Interviewer: What is the target, and where is the binder modelled to sit?

Designer: The target is chorismate lyase from Neisseriaceae. A helical minibinder of 76 residues lies against helices and loops near the enzyme's N-terminus and a neighbouring stretch near its C-terminus.

Interviewer: The target sequence is: MENQYNWQAALPAQALAAIGAHAAPVLTAQSLTQTLRAADARFSVRLLYLGAAPFDALFAGGLPADAPGWFARDVLLCLNDVPVVWARSMCAAASQQWRLLLDCGTRPLGERLFDGSLPVQRSPFEFALLDKAVPGSGAAERLPARRSFFTMQGETLGLVECFLPALDQALAAR

The starting binder is: SELEKKMTPEDQKETIDRFIELTIPAFFNENPEKGDVPEEDQELFIKGWLKSGYSKKTAEKSLEEFKRKVKEKQAQ

Structure prediction before any mutation:
Amino acid sequence: MENQYNWQAALPAQALAAIGAHAAPVLTAQSLTQTLRAADARFSVRLLYLGAAPFDALFAGGLPADAPGWFARDVLLCLNDVPVVWARSMCAAASQQWRLLLDCGTRPLGERLFDGSLPVQRSPFEFALLDKAVPGSGAAERLPARRSFFTMQGETLGLVECFLPALDQALAAR
Amino acid sequence: SELEKKMTPEDQKETIDRFIELTIPAFFNENPEKGDVPEEDQELFIKGWLKSGYSKKTAEKSLEEFKRKVKEKQAQ
């Protein structure tokens, strides 16, 4: 499965322009959860899906595409109940540790990953502009997105975060 | 715009400065040999600021500052 989304390590100027002037710093933030909780707005997580899923091309090149099955978690990160980020996590169905961590309800996954208790390595971010519709995209054209991969004991979790049109306004003028 | 009217001058300056700081490395990564900012990149810069709710005058002022910072980095 090829890199149809043109994921790249360098932050594209088009992604900065598309995300907006107030939200631009979020593209390289290490923890979206911490960043969004610091906004002058009420942060919440809305679970959209948790379970078995087909392989998603968004993760091509970072997850082994030959696994017999896949497990996914989809959420909306919200400020004042308005979706501002769509996020998908994916791991092989056999990755029991990752599946247990993904089964966290509406609790932000980042709080589990970054509390220092897990021996997790995170890849550098890669960036793209997504031209597919995702929950919360509305009529918006190409939306900025980033991905990274977490490895723990030889097993990998992919994370894709798509920055939705409402994010910039939600972070404006605090 | 409504957004600009609600911002303090300090918040606006901070927003402009942070955006430029992020955009500088992206520009040089895409244009390692360029001296001037191409017109296409200038139009993209302006369009992004207008989408964020700023007036064209503010967007152009920010672009002027960005172009100045590009020249400073090229002199290093």
């Amino acid at each position: 499965m090829e890199n149809q989304y043109n994921w790249q390590a360098a932050l594209p100027a088009q992604a900065l322009a598309a995300i907006g002037a107030h939200a631009a710093p979020v593209l390289t933030a290490q923890s979206l959860t911490q960043t969004l909780r610091a906004a002058d707005a009420r942060f919440s997580v809305r679970l959209l899906y948790l379970g078995a899923a087909p392989f998603d091309a968004l993760f091509a090149g970072g997850l082994p595409a030959d696994a017999p099955g896949w497990f996914a978690r989809d959420v909306l990160l919200c400020l004042n109940d308005v979706p501002v980020v769509w996020a998908r996590s994916m791991c092989a169905a056999a990755s029991q540790q990752w599946r247990l961590l993904l089964d966290c309800g509406t609790r932000p996954l980042g709080e589990r990953l970054f509390d220092g208790s897990l021996p997790v390595q995170r890849s550098p971010f890669e960036f793209a502009l997504l031209d597919k519709a995702v929950p919360g995209s509305g009529a918006a054209e190409r939306l900025p997105a980033r991905r990274s991969f977490f490895t723990m004991q030889g097993e990998t979790l992919g994370l894709v975060e798509c920055f939705l049109p409402a994010l910039d306004q939600a972070l404006a003028a605090r | 715009s409504e957004l600009e009217k609600k911002m303090t001058p300090e918040d606006q300056k901070e927003t402009i400065d942070r955006f430029i700081e992020l955009t500088i490395p992206a520009f040089f990564n895409e244009n390692p040999e360029k001296g001037d900012v191409p017109e296409e990149d200038q139009e993209l810069f302006i369009k992004g600021w207008l989408k964020s709710g700023y007036s064209k005058k503010t967007a152009e002022k920010s672009l002027e500052e960005f172009k100045r910072k590009v020249k400073e980095k090229q002199a290093q």

What kind of evidence are we discussing?

Designer: Every structure and every effect on binding is a computed prediction, not a measurement.

Interviewer: The first trial makes the substitution T23F in the binder. What happens?

Designer: It is predicted to be strongly advantageous. Thr23, in helix 2, only grazes target Leu16, whereas Phe23 packs against both Ala13 and Leu16. The ring probably covers a nonpolar patch that threonine leaves open. Helix 3 also gains contacts: binder Lys47 meets target Ala17, Lys51 meets target Gly20, and Gly48 forms a backbone-to-backbone hydrogen bond with target Ala21. This variant becomes the parent sequence, the basis for further substitutions and comparisons.

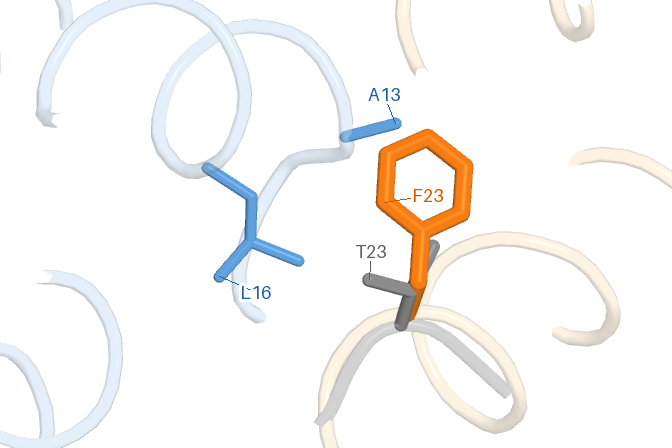
T23F is shown beside target Ala13 and Leu16, with the old side chain gray, the new one orange and target residues blue. Throughout, dashed lines are the polar contacts of just the one model drawn; the text follows the consensus of the predictions, so the two can differ.

Interviewer: What about P25Q, in the same helix?

Designer: It is predicted to be tolerated, with no real change. Neither proline nor glutamine holds a lasting contact with the target here, and the parent sequence keeps Pro25.

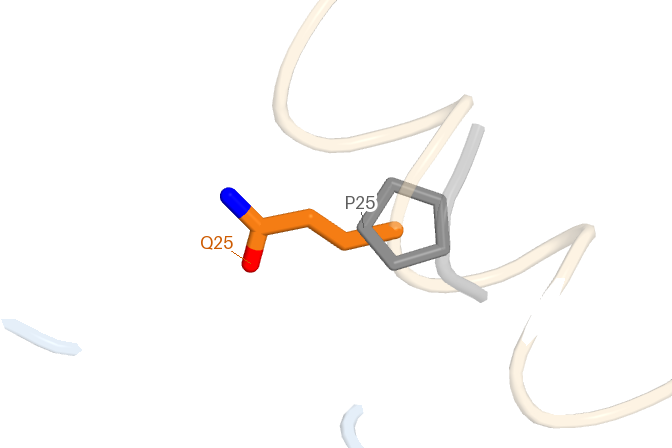
P25Q is shown, with no target residue near enough to draw.

Interviewer: How does L22Y fare?

Designer: The prediction is neutral, so Leu22 stays. Tyrosine rests on target Leu16, Ala24 and Pro25 as leucine does, suggesting that either can cover this surface. Binder Thr15 loses target Ala21 and binder Lys47 loses target Ala17, without evident net cost.

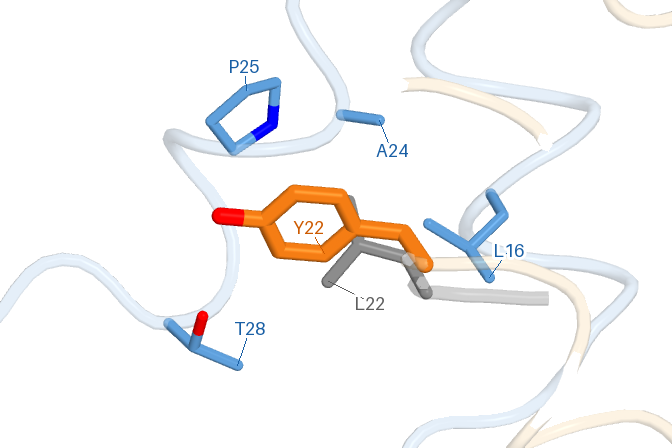
L22Y appears with target Leu16, Ala24, Pro25 and Thr28.

Interviewer: And the pair E4L/D41M?

Designer: Together they are predicted to be advantageous. Neither acidic residue has a steady target contact. Now Leu4, in helix 1, brushes target His22, and Met41, in helix 3, brushes target Ala13, while binder Leu3 leaves His22. Replacing charges with nonpolar groups at the rim may help, but such light contacts explain little, and neither substitution can be credited alone. Both enter the parent sequence.

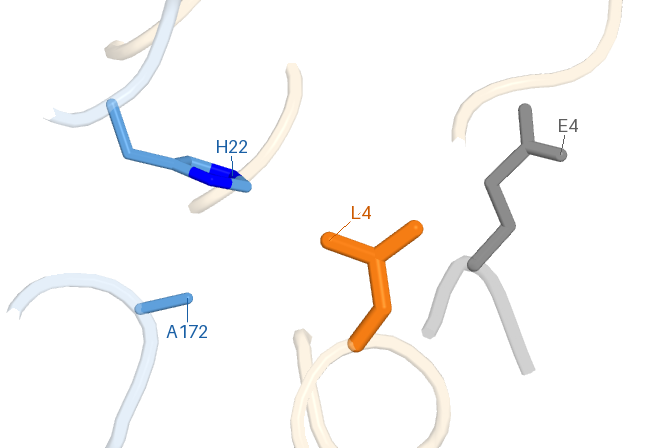
E4L is shown near target His22 and Ala172, with the old binder laid onto the new pose.

Interviewer: What does K6N/D11E do?

Designer: This pair is predicted to be tolerated, leaving the parent sequence as it is. Glu11, in helix 2, keeps the negative charge of Asp11 and its salt bridge to target Arg174. Asn6, in helix 1, just reaches that arginine, where Lys6 has no regular partner.

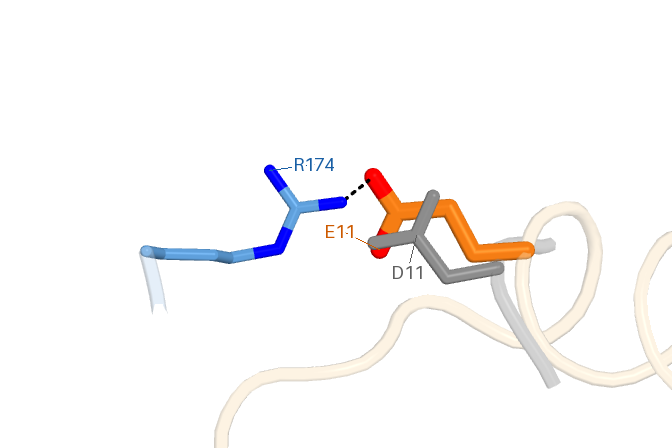
D11E is drawn with target Arg174.

Interviewer: What comes of L22F/F23R?

Designer: It is predicted to be severely damaging and is dropped. In the parent sequence, Leu22 and Phe23 together cover target Ala13, Leu16, Ala24 and Pro25. The variant cannot be placed reliably, so its contacts are unknown. A charged arginine on that nonpolar patch is a plausible cause, although this trial cannot separate it from the added bulk at position 22.

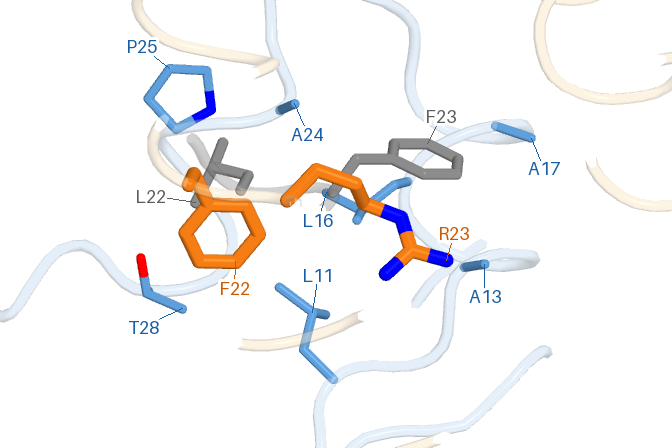
L22F/F23R is laid onto the earlier design's pose, beside target Leu11, Ala13, Leu16, Ala17, Ala24, Pro25 and Thr28.

Interviewer: How about L3F, in helix 1?

Designer: Predicted binding is essentially unchanged. Leucine and phenylalanine both lie against target Gln169 and Ala173, so the ring seems to add nothing. Leu3 remains.

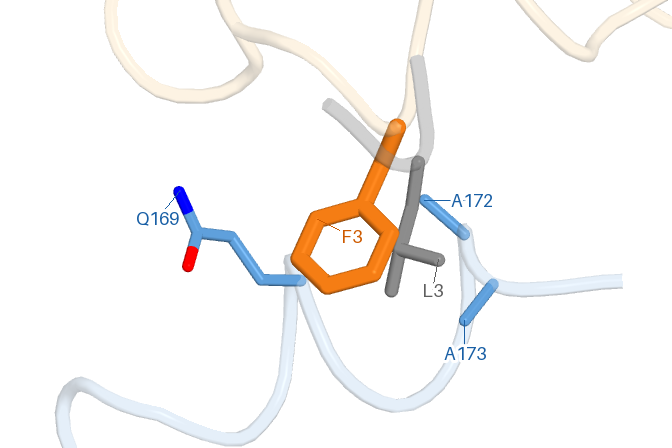
L3F appears beside target Gln169, Ala172 and Ala173.

Interviewer: What is the result of T15K/F19M, in helix 2?

Designer: The pair is predicted to be tolerated, without gain, and is not kept. Thr15 touches target Ala21 and His22, while Lys15 keeps only His22 and brings its positive charge near target Arg174. Phe19 spans target Leu16, Ala21 and Ala24, while Met19 reaches only Ala21. Binder Lys51 also loses a hydrogen bond to the backbone of target Pro165. Binder Met41 settles onto target Ala13, which might compensate, but the contacts do not fully explain the result.

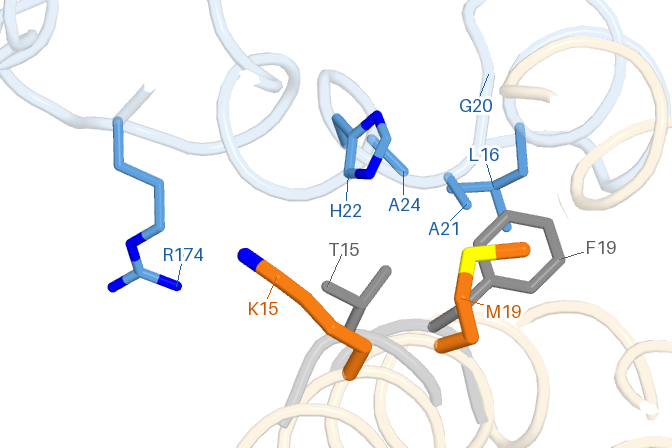
T15K/F19M is shown with target Leu16, Gly20, Ala21, His22, Ala24 and Arg174.

Interviewer: And G48Y, in helix 3?

Designer: That is predicted to be highly damaging. Tyrosine lies on target Ala17 and Ala18, but the backbone hydrogen bond from Gly48 to target Ala21 disappears. Binder Asn29, Leu44 and Lys51 also lose their packing against target Ala10, Ala13 and Gly20, respectively. Glycine has no side chain and probably lets the backbones approach closely, whereas a ring wedges them apart. Gly48 stays.

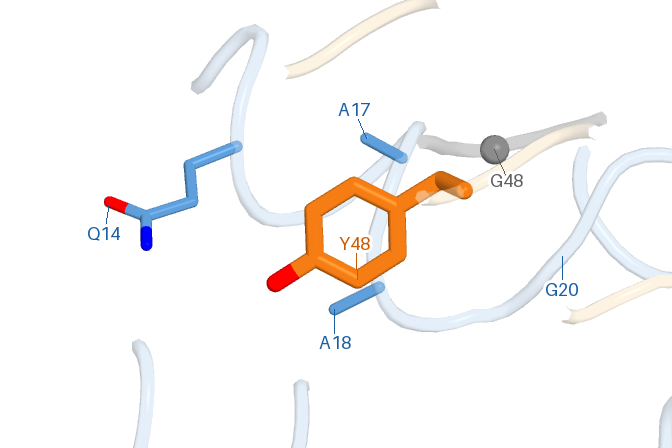
G48Y is drawn with target Gln14, Ala17, Ala18 and Gly20.

Interviewer: What does S1V change?

Designer: It is predicted to be neutral. The binder's first residue makes no persistent target contact as either serine or valine, and serine is retained.

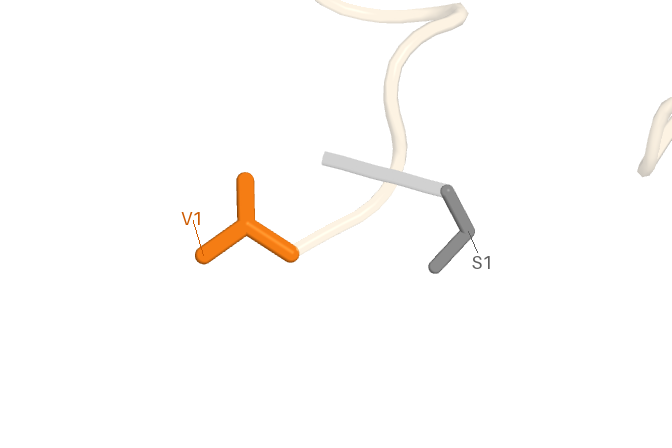
S1V is shown with the old binder laid onto the new pose and no target residue within drawing range.

Interviewer: How does F23M compare with the parent sequence?

Designer: Methionine is predicted to be damaging, so Phe23 stays. It still touches target Ala13 and Leu16, yet binder Gly48 and Lys51 lose their hydrogen bonds to the backbone of target Ala21 and Pro165. The rigid ring may seat the whole binder in a way that a flexible chain does not, even with the same neighbours.

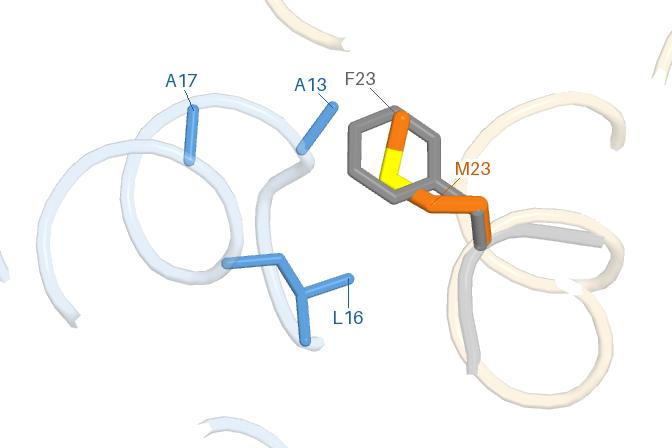
F23M appears with target Ala13, Leu16 and Ala17.

Interviewer: What happens with E30M/G48Q?

Designer: A heavily damaging effect is predicted, and neither is kept. Glu30, in helix 2, hydrogen-bonds to the backbone of target Ala13, while Met30 only packs against Ala13 and Gln14. Gln48 touches target Ala17 but lacks glycine's bond to Ala21, and binder Lys51 loses target Gly20 and Pro165. The resemblance to G48Y suggests crowding at position 48, though E30M may contribute.

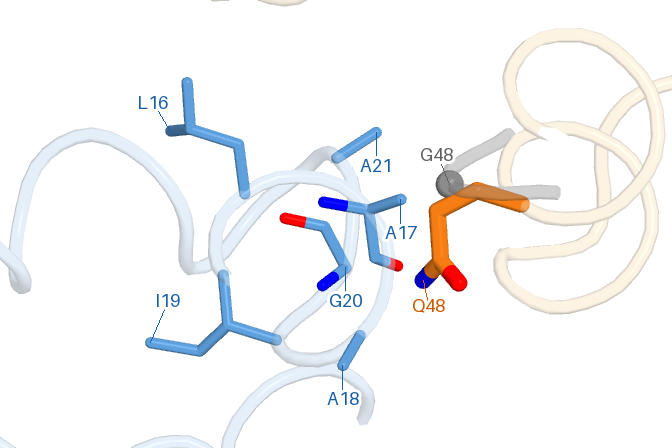
G48Q is shown with target Leu16, Ala17, Ala18, Ile19, Gly20 and Ala21.

Interviewer: And W49L, one residue along helix 3?

Designer: It is predicted to be advantageous and joins the parent sequence. Trp49 packs against target Ala21, which Leu49 only skims, so the local contact does not explain the gain. Elsewhere, binder Leu3 picks up target Ala172 and binder Met41 picks up target Ala13. The smaller side chain perhaps lets the helices settle more comfortably.

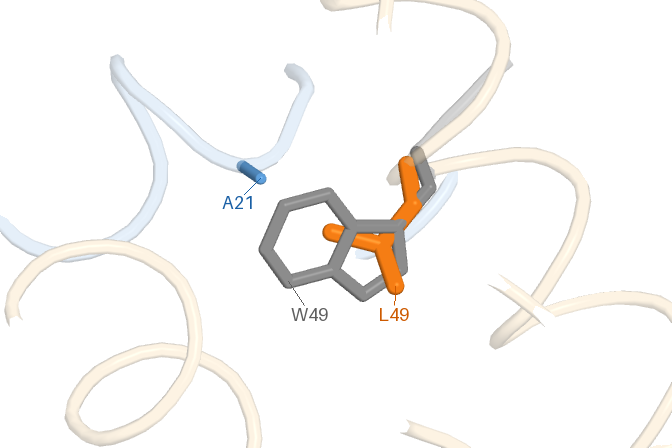
W49L is drawn beside target Ala21.

Interviewer: What about F19Y?

Designer: Tyrosine is predicted to be tolerated, with no benefit, so Phe19 remains. Tyr19 keeps target Ala21 but gives up Leu16 and Ala24, and binder Leu3 loses target Ala172. As in the trial containing F19M, phenylalanine's wider reach appears dispensable.

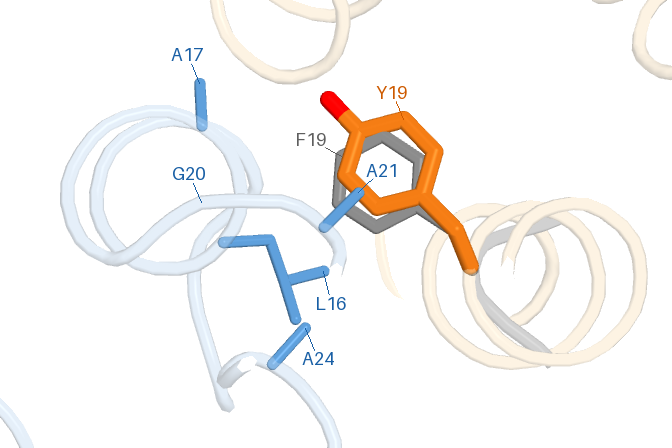
F19Y appears with target Leu16, Ala17, Gly20, Ala21 and Ala24.

Interviewer: How does K51W turn out?

Designer: The predicted effect is neutral, and Lys51 is retained. Lysine lies along target Ala18, Ile19 and Gly20, while tryptophan leans on target Pro165 and Asp168. One patch seems to be traded for another of similar value.

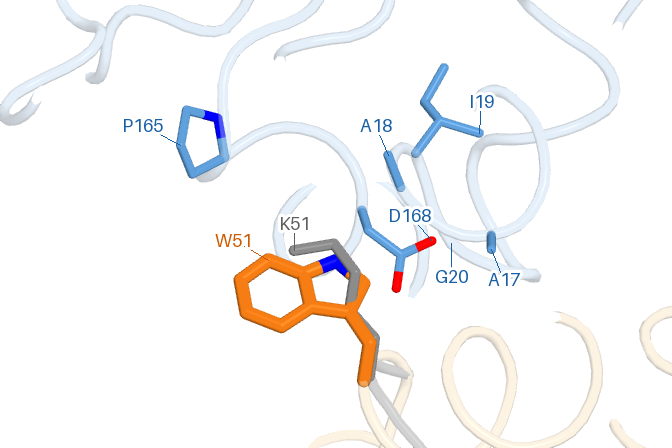
K51W is shown with target Ala17, Ala18, Ile19, Gly20, Pro165 and Asp168.

Interviewer: Which design ranks best overall?

Designer: The one carrying E4L/T23F/D41M/W49L, which is predicted to bind far better than the start and has a confidently modelled interface.

Its sequence is: SELLKKMTPEDQKETIDRFIELFIPAFFNENPEKGDVPEEMQELFIKGLLKSGYSKKTAEKSLEEFKRKVKEKQAQ

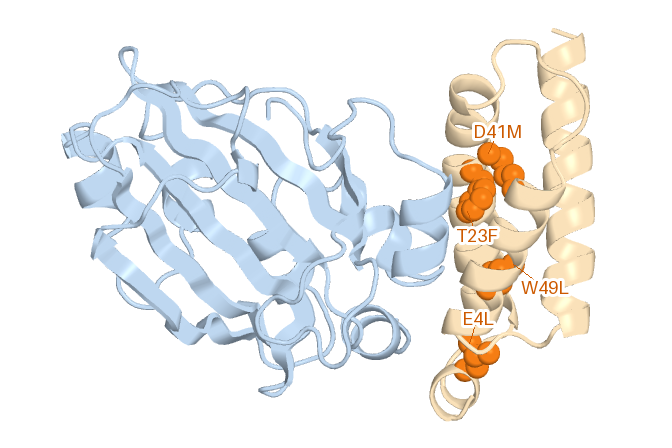
The whole final complex is shown with the target pale blue, the binder pale orange and side chains that differ from the start as orange spheres.

Interviewer: So what does this target want from a binder?

Designer: The predictions favor nonpolar cover over target Ala13, Leu16, Ala21, Ala24 and Pro25, supplied by binder Phe19, Leu22, Phe23 and Ala26. Position 23 prefers phenylalanine to threonine or methionine, while 19 and 22 also accept tyrosine. In helix 3, they favor glycine at 48 and leucine over tryptophan at 49, with Leu44 lying on target Ala13, Gln14 and Ala17. Nonpolar residues at 4 and 41 are favored over acids as a pair.

Polar contacts frame this patch: binder Glu30 bonds to the backbone of target Ala13, and binder Ser52 to target Asp168 and the Ala21 backbone, though neither is varied alone. Binder positions 1, 3, 25 and 51 have some latitude. The predictions argue most against a bulky side chain at 48 and, less certainly, against a charge at 23.